The starting design was an 80-residue minibinder directed against a phosphoesterase from an Actinomycetes bacterium.

Target sequence: MKALAIADTHVETMEQLIWLQHVLLPYVSGVDVILHAGDAVIPEVADHLSGLRPTHTVCGESDHLPLRWSTPQTDIVELGDFTIGLTHGRGGLGELAELMDGPFSEVDAIVYGHTHEPFVGRIGEVLLVNPGSPMSEDVSPRNTIAVIEAGEMLQPRVVDVIRPMPHN

Starting design: NHAGMTAEELRRYRDEMFELQLEQLDELKANGLNEEEQAEFVSRGVFIVLNSPDLETARRKAIALFEEMLAAKRAEQAAQ

In silico complex, binder last:
């Protein structure tokens, strides 16, 4: 099974939503589930993604109030024989480690966001994946998503996507 | 721009164009388009959706784009 992991899309306009939809076109047919690690920002992002594939969304600090009221701060997702903790985070590995002492105590991986910087690493045997942002403007030189394949092990891959058009 | 569309009409416009272009890209990939060519399809596809006044115009332009890129790929392959 494969998951598409995205975060920090920061979509506030219809034009940005159309751009996000097109950036994701090459990857949607190849995945079984979508994980959104927060900062969507408008609810139409989650609505669109859910129409394509089973989608798990957690809230981030920039999400509008309706979305924050309707989405959890953390989630646990099954991918094949593995469990994935989903959170937005606040940018520190210390916070992720604290979650591993609580709601993520039995997960195989954590997918998180916030920093807009793609990252693949580990704390102990727990895989950490930050997909970066497909829509990043000022924070990261790369626009990215991640694909996570569940075979004999979880295999994450950061994918560089087409950068958004310059703002008008 | 889509100033004359209601929120529901705009959502339908987005959804129908996404579905069409997803099917088109899947077909182009099956016919051997590489990553660069896929990126070209995406870039031109988003321009069509952002700049077309209505669904009928957008669909017509998207079909024309698909046919152009498919024909170019097939011609390239036939020449090899």
């Amino acid at each position: 099974m494969k998951a598409l992991a995205i975060a920090d899309t920061h979509v506030e306009t219809m034009e940005q939503l159309i751009w996000l939809q097109h950036v994701l076109l090459p990857y949607v047919s190849g995945v079984d589930v979508i994980l959104h690690a927060g900062d969507a920002v408008i609810p139409e992002v989650a609505d669109h993604l859910s129409g394509l594939r089973p989608t798990h969304t957690v809230c981030g600090e920039s999400d509008h109030l309706p979305l924050r009221w309707s989405t959890p701060q953390t989630d646990i997702v099954e991918l094949g024989d593995f469990t994935i903790g989903l959170t937005h985070g606040r940018g520190g590995l210390g916070e992720l480690a604290e979650l591993m002492d609580g709601p993520f105590s039995e997960v195989d991986a954590i997918v998180y966001g916030h920093t807009h910087e793609p990252f693949v690493g580990r704390i102990g045997e727990v895989l950490l994946v930050n997909p970066g942002s497909p829509m990043s403007e000022d924070v990261s030189p790369r626009n990215t998503i991640a694909v996570i394949e569940a075979g004999e092990m979880l295999q994450p891959r950061v994918v560089d996507v087409i950068r958004p058009m310059p703002h008008n | 721009n889509h100033a004359g569309m209601t929120a529901e009409e705009l959502r339908r416009y987005r959804d129908e164009m996404f579905e069409l272009q997803l099917e088109q890209l899947d077909e182009l990939k099956a016919n051997g388009l590489n990553e660069e060519e896929q990126a070209e399809f995406v870039s031109r596809g988003v321009f069509i959706v952002l700049n077309s006044p209505d669904l009928e115009t957008a669909r017509r332009k998207a079909i024309a784009l698909f046919e152009e890129m498919l024909a170019a790929k097939r011609a390239e392959q036939a020449a090899q």

Two binder helices lay against a largely helical target surface. On the first, Leu10, Arg14, Phe18, Leu22 and Leu25 supplied the packing, while Gln21, Asp26 and Lys29 formed hydrogen bonds. On the second, Val42, Val46, Val49 and Leu50 rested mainly against the target's stretch from Glu15 to Pro26.

All structures and binding effects described here came from computation, not experiment. Each mutant carried one substitution in the binder and was compared with the reference, the best design up to that point.

## Position 50

Leucine 50, which packed against the target's Glu15 and Ile18, was changed to methionine. Predicted affinity was lower. Methionine kept both contacts and reached the target's Trp19, but the binder shifted, gaining contacts near its N-terminus while losing the hydrogen bonds from its Asp26 and Lys29. The longer side chain may have been accommodated at the expense of the far end of the interface.

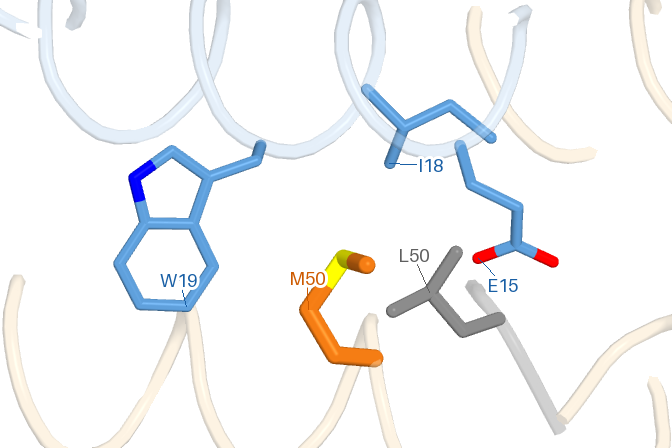
Leucine 50 to methionine, with the old side chain in gray, the new one in orange and target residues Glu15, Ile18 and Trp19 in blue. Throughout, dashed lines are the polar contacts of just the one model drawn; only those that persist from model to model count as bonds in the text.

## Position 10

The next substitution was leucine 10 to asparagine, at a first-helix site touching the target's Met14. This mutant was expected to be a weaker binder. Asparagine made no lasting target contact, probably because a small polar amide is a poor partner for methionine.

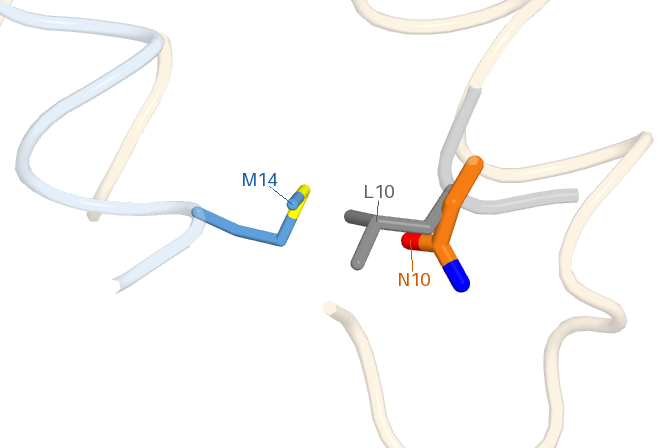
Leucine 10 to asparagine, beside the target's Met14.

## Position 11

Arginine 11, on the first helix and without a persistent target contact, was changed to lysine. The modelled interface improved, and the mutant became the reference. Lysine kept the positive charge but formed no stable contact either, leaving the gain unexplained.

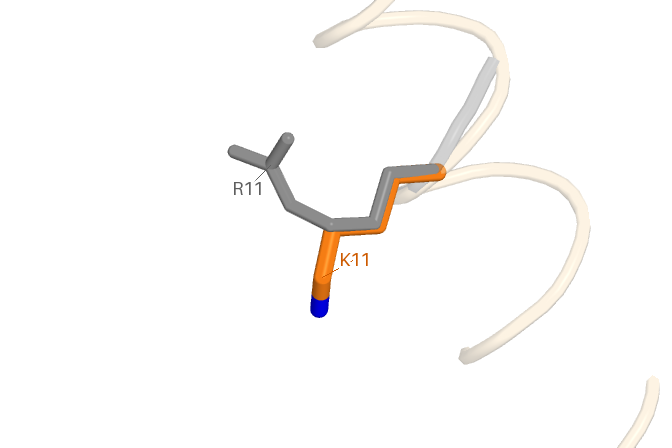
Arginine 11 to lysine, with no target residue near enough to be drawn.

## Position 18

Phenylalanine 18 sat on the first helix against the target's Gln21, Leu25, His48 and Leu52. Changing it to leucine lowered predicted affinity sharply, and the binder could no longer be placed reliably. Although also hydrophobic, leucine probably lacked the breadth of the aromatic ring needed to bridge these residues.

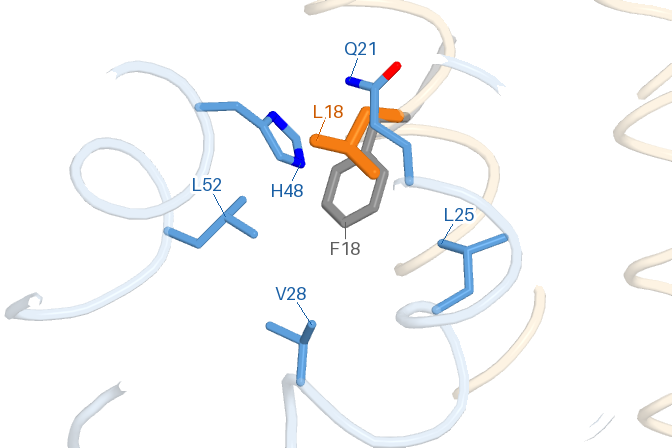
Phenylalanine 18 to leucine, overlaid on the earlier pose, with the target's Gln21, Leu25, Val28, His48 and Leu52.

## Position 35

Glutamate 35, on the second helix, had no consistent target contact and was changed to glutamine. The modelled interface deteriorated greatly. The binder adopted a different pose, in which glutamine grazed the target's Met14. The local contacts did not show why so modest a chemical change had this effect.

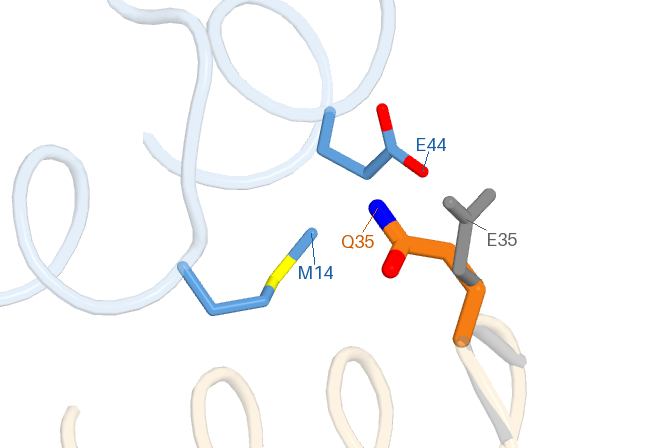
Glutamate 35 to glutamine, with the old binder overlaid on the new pose, near the target's Met14 and Glu44.

## Position 35, methionine

The same unengaged glutamate 35 was changed to methionine. A weaker binder was expected from this substitution. The flexible hydrophobic side chain only brushed the target's Tyr27, apparently finding little surface to bury against.

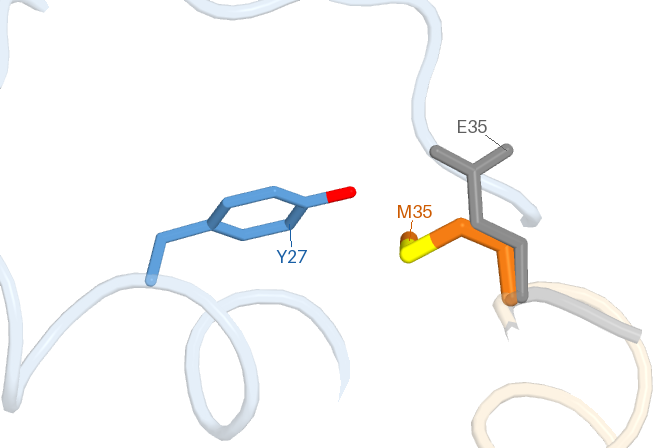
Glutamate 35 to methionine, near the target's Tyr27.

## Position 35, leucine

Glutamate 35, still without a target partner, was next changed to leucine. Predicted affinity was much lower. Leucine made only glancing contact with the target's Ile162, and the binder's Leu22 gained packing on the target's Val28. Neither change accounted for the loss, and glutamate was retained.

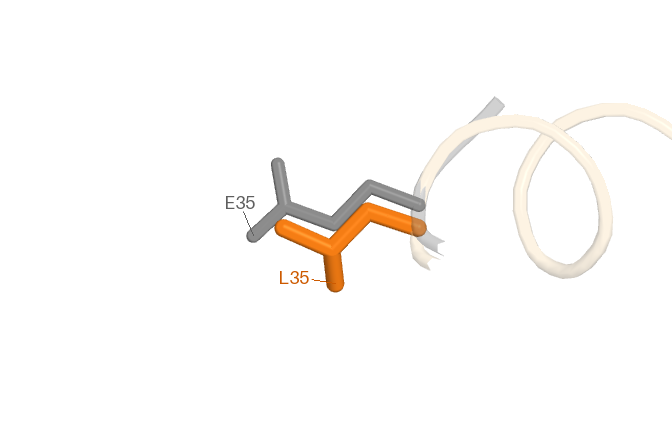
Glutamate 35 to leucine, with no target residue within drawing range.

## Position 29

Lysine 29 of the first helix, hydrogen-bonded to the backbone of the target's Pro26, was changed to glycine. The mutant was expected to be a far weaker binder, and no dependable pose emerged. Glycine removed the side-chain donor and may also have loosened the helix.

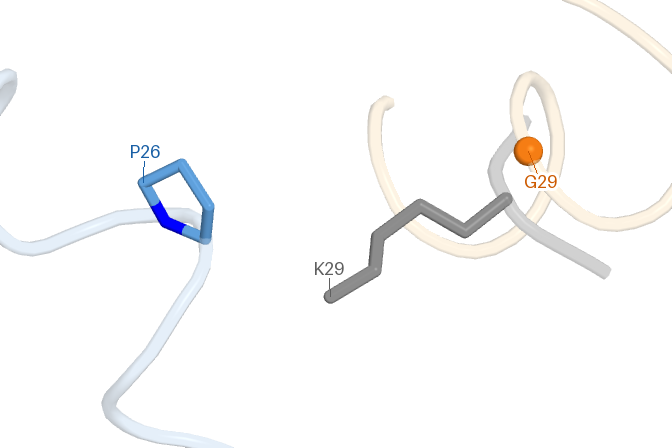
Lysine 29 to glycine, beside the target's Pro26.

## Position 14

Arginine 14 lay along the target's Leu17, Ile18 and Gln21. With the substitution of arginine 14 to phenylalanine, the modelled interface deteriorated severely, leaving the binder's placement uncertain. Arginine can pack with its long, flexible stem while keeping its charge in solvent, an arrangement that a rigid ring probably could not reproduce.

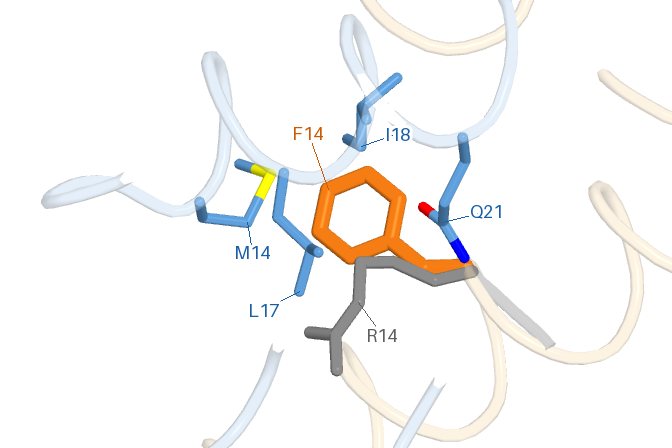
Arginine 14 to phenylalanine, overlaid on the earlier pose, with the target's Met14, Leu17, Ile18 and Gln21.

## Position 49

Valine 49, packed from the second helix against the target's Ile18 and His22, was changed to serine. Predicted affinity fell. Serine hydrogen-bonded to His22 but gave up the packing, which suggested that nonpolar coverage was worth more here than an added polar bond.

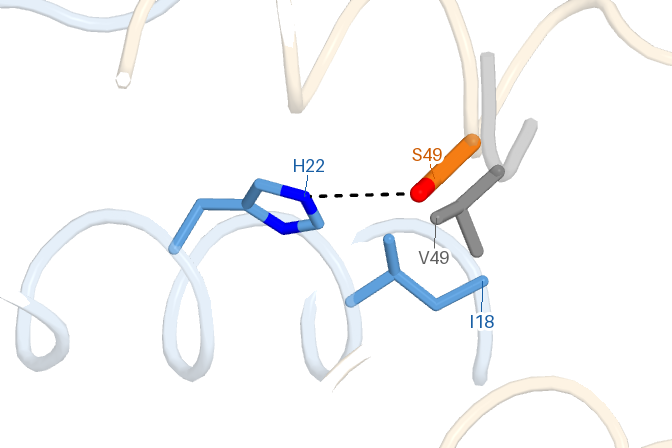
Valine 49 to serine, with the target's Ile18 and His22.

## Position 50, valine

Leucine 50, resting on the target's Glu15 and Ile18, was changed to valine. The result was a large drop in predicted affinity, with no well-defined pose. Valine is shorter and less favorable in helices. Together with the methionine mutant, this suggested that the site depended on leucine's length and shape as well as its hydrophobicity.

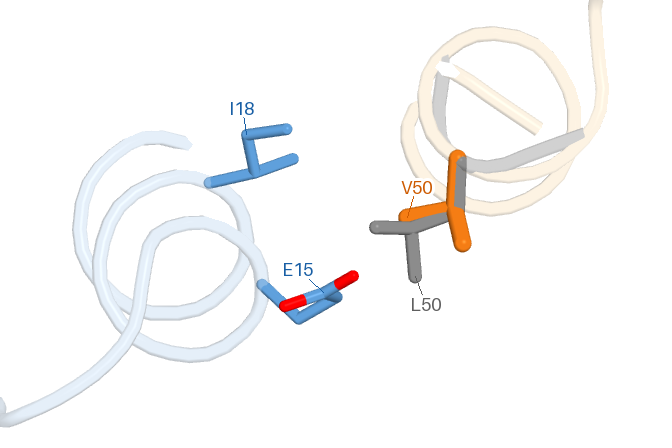
Leucine 50 to valine, overlaid on the earlier pose, with the target's Glu15 and Ile18.

## Position 42

Valine 42 of the second helix touched the target's His22 and Pro26 and was changed to leucine. This mutant was expected to be a stronger binder and replaced the reference. Leucine packed against the target's Leu25, Pro26, Ile162 and Pro164, and the binder's Glu35 and Gln38 took over from Ala39 in contacting Ile162. The extra reach probably filled a hydrophobic space between the target's helix and its C-terminal loop.

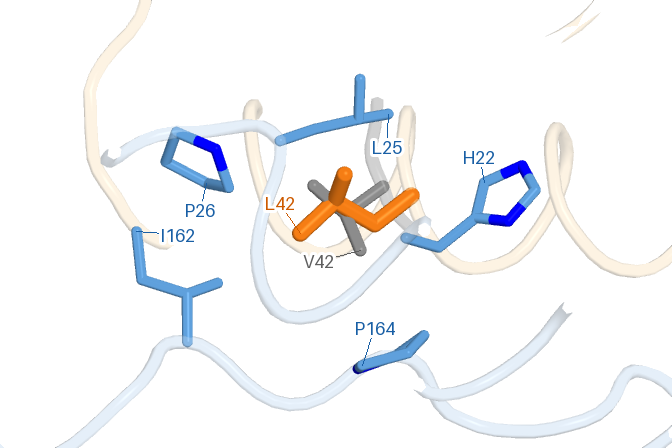
Valine 42 to leucine, among the target's His22, Leu25, Pro26, Ile162 and Pro164.

## Position 14, glutamate

Arginine 14, still against the target's Leu17, Ile18 and Gln21, was changed to glutamate. Predicted affinity was far lower, and the binder had no credible placement. Like phenylalanine, glutamate lacked arginine's long stem and positive tip, and its negative charge may also have been repelled by the target's nearby Glu44.

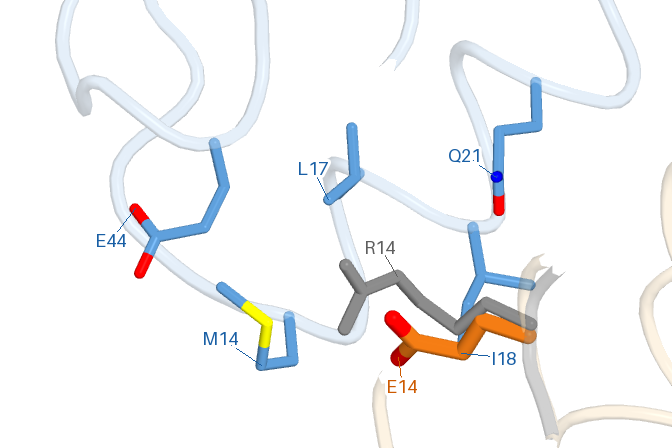
Arginine 14 to glutamate, overlaid on the earlier pose, with the target's Met14, Leu17, Ile18, Gln21 and Glu44.

## Position 43

Serine 43, on the second helix, packed against the target's Pro164 and Met165 and hydrogen-bonded to the Met165 backbone. When it was changed to glycine, the modelled interface improved, giving a new reference.

Glycine only skimmed the loop, but the binder's Ala39 gained a backbone-to-backbone hydrogen bond with the target's Met165. Removing the side chain may have let the loop settle against the helix. This apparently outweighed the loss of two other binder contacts, from Leu10 to the target's Met14 and from Gly45 to its His22.

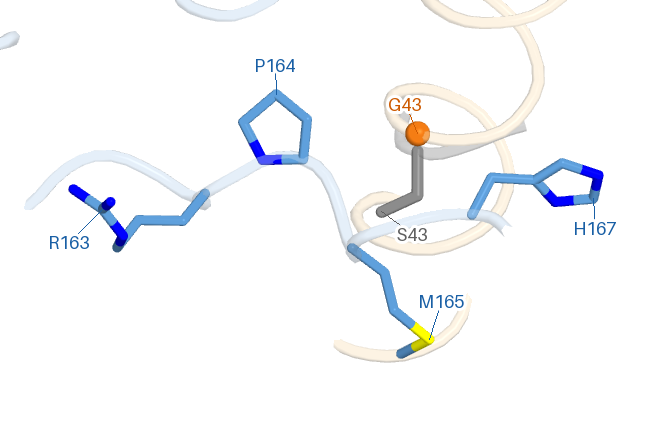
Serine 43 to glycine, beside the target's Arg163, Pro164, Met165 and His167.

## Position 35, glutamine

Glutamate 35, which now packed against the target's Ile162, was again changed to glutamine. Predicted affinity was essentially unchanged, and the reference was kept. The similarly sized glutamine preserved the contact. The contrast with the earlier glutamine mutant suggested that tolerance at this position depended on the surrounding interface.

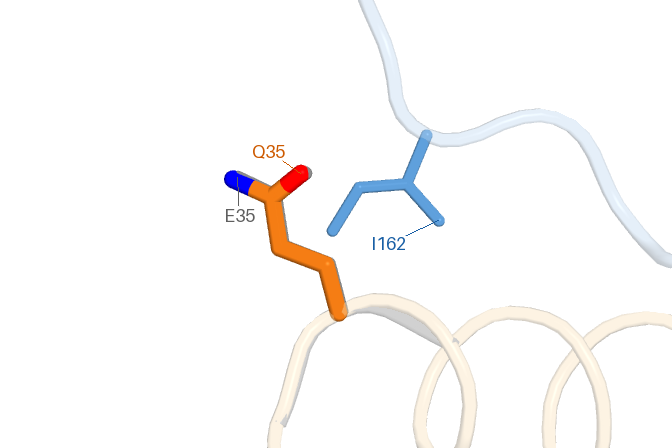
Glutamate 35 to glutamine, against the target's Ile162.

## Position 46

Valine 46, on the second helix against the target's Trp19 and His22, was changed to methionine. The modelled interface neither improved nor deteriorated appreciably, so valine stayed. Methionine kept both contacts and added a backbone hydrogen bond to His22, but the binder's Gln21 and Leu42 lost their packing on that histidine. The gain and losses may have cancelled.

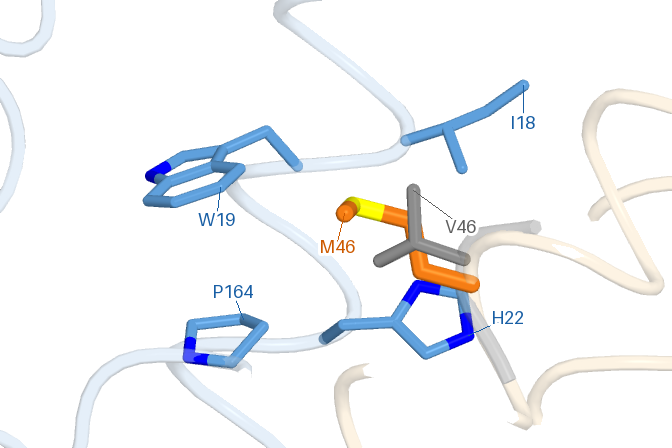
Valine 46 to methionine, with the target's Ile18, Trp19, His22 and Pro164.

## Position 39

Alanine 39 of the second helix, which packed on the target's Met165 and shared a backbone hydrogen bond with it, was changed to leucine. The mutant was expected to be a much weaker binder. Leucine contacted the target's Ile162 instead, and both Met165 interactions disappeared. The binder's Val46 and Phe47 gained loop contacts, while its Arg14, Gln21 and Glu35 each lost one elsewhere. The added bulk probably displaced the loop.

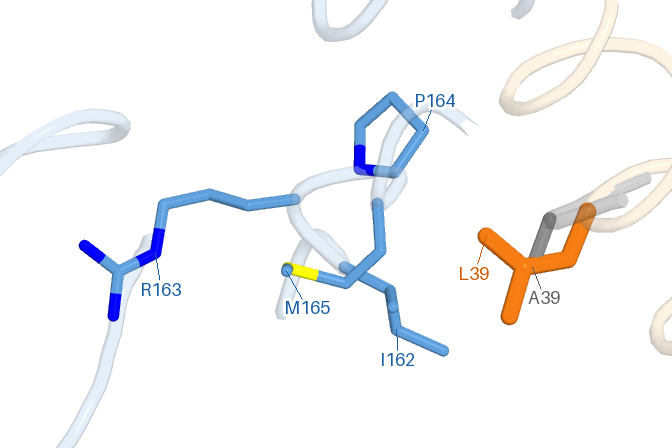
Alanine 39 to leucine, beside the target's Ile162, Arg163, Pro164 and Met165.

## The final design

The best design combined arginine 11 to lysine, valine 42 to leucine and serine 43 to glycine. Its predicted affinity was far higher than that of the starting design, and its interface was modelled with confidence. In this complex the binder's Lys11 formed a salt bridge with the target's Asp47, a contact not evident when the lysine was introduced.

Final design: NHAGMTAEELKRYRDEMFELQLEQLDELKANGLNEEEQAEFLGRGVFIVLNSPDLETARRKAIALFEEMLAAKRAEQAAQ

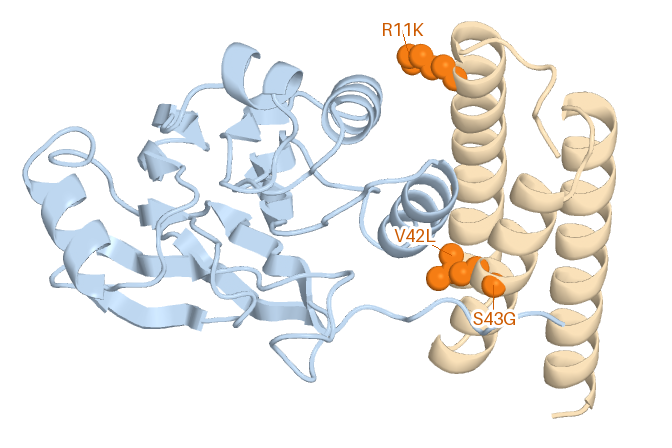
The final complex, with the target in pale blue, the binder in pale orange and side chains that differ from the start as orange spheres.

## What the target wanted from a binder

On the binder's first helix, the predictions favored a broad aromatic ring at position 18 against the target's Leu25, His48 and Leu52, arginine at 14 along its Leu17 and Ile18, and lysine at 29 donating to its Pro26 backbone. Lysine was preferred to arginine at 11, and leucine to asparagine at 10, although the Leu10 contact did not persist.

On the second helix, they favored closely fitted hydrophobic side chains: leucine at 42 between the target's Pro26 and Ile162, valine or methionine at 46 over its Trp19, and valine at 49 and leucine at 50 over its Ile18. Facing the target's Met165 loop, alanine at 39 and glycine at 43 appeared to leave room for backbone hydrogen bonding. Glutamate was the safest choice at 35.

The predictions disfavored shrinking binder residues 18, 29 or 50, replacing Arg14 with a ring or an acid, trading nonpolar packing for small polar groups, placing hydrophobic residues at 35, and adding bulk at 39.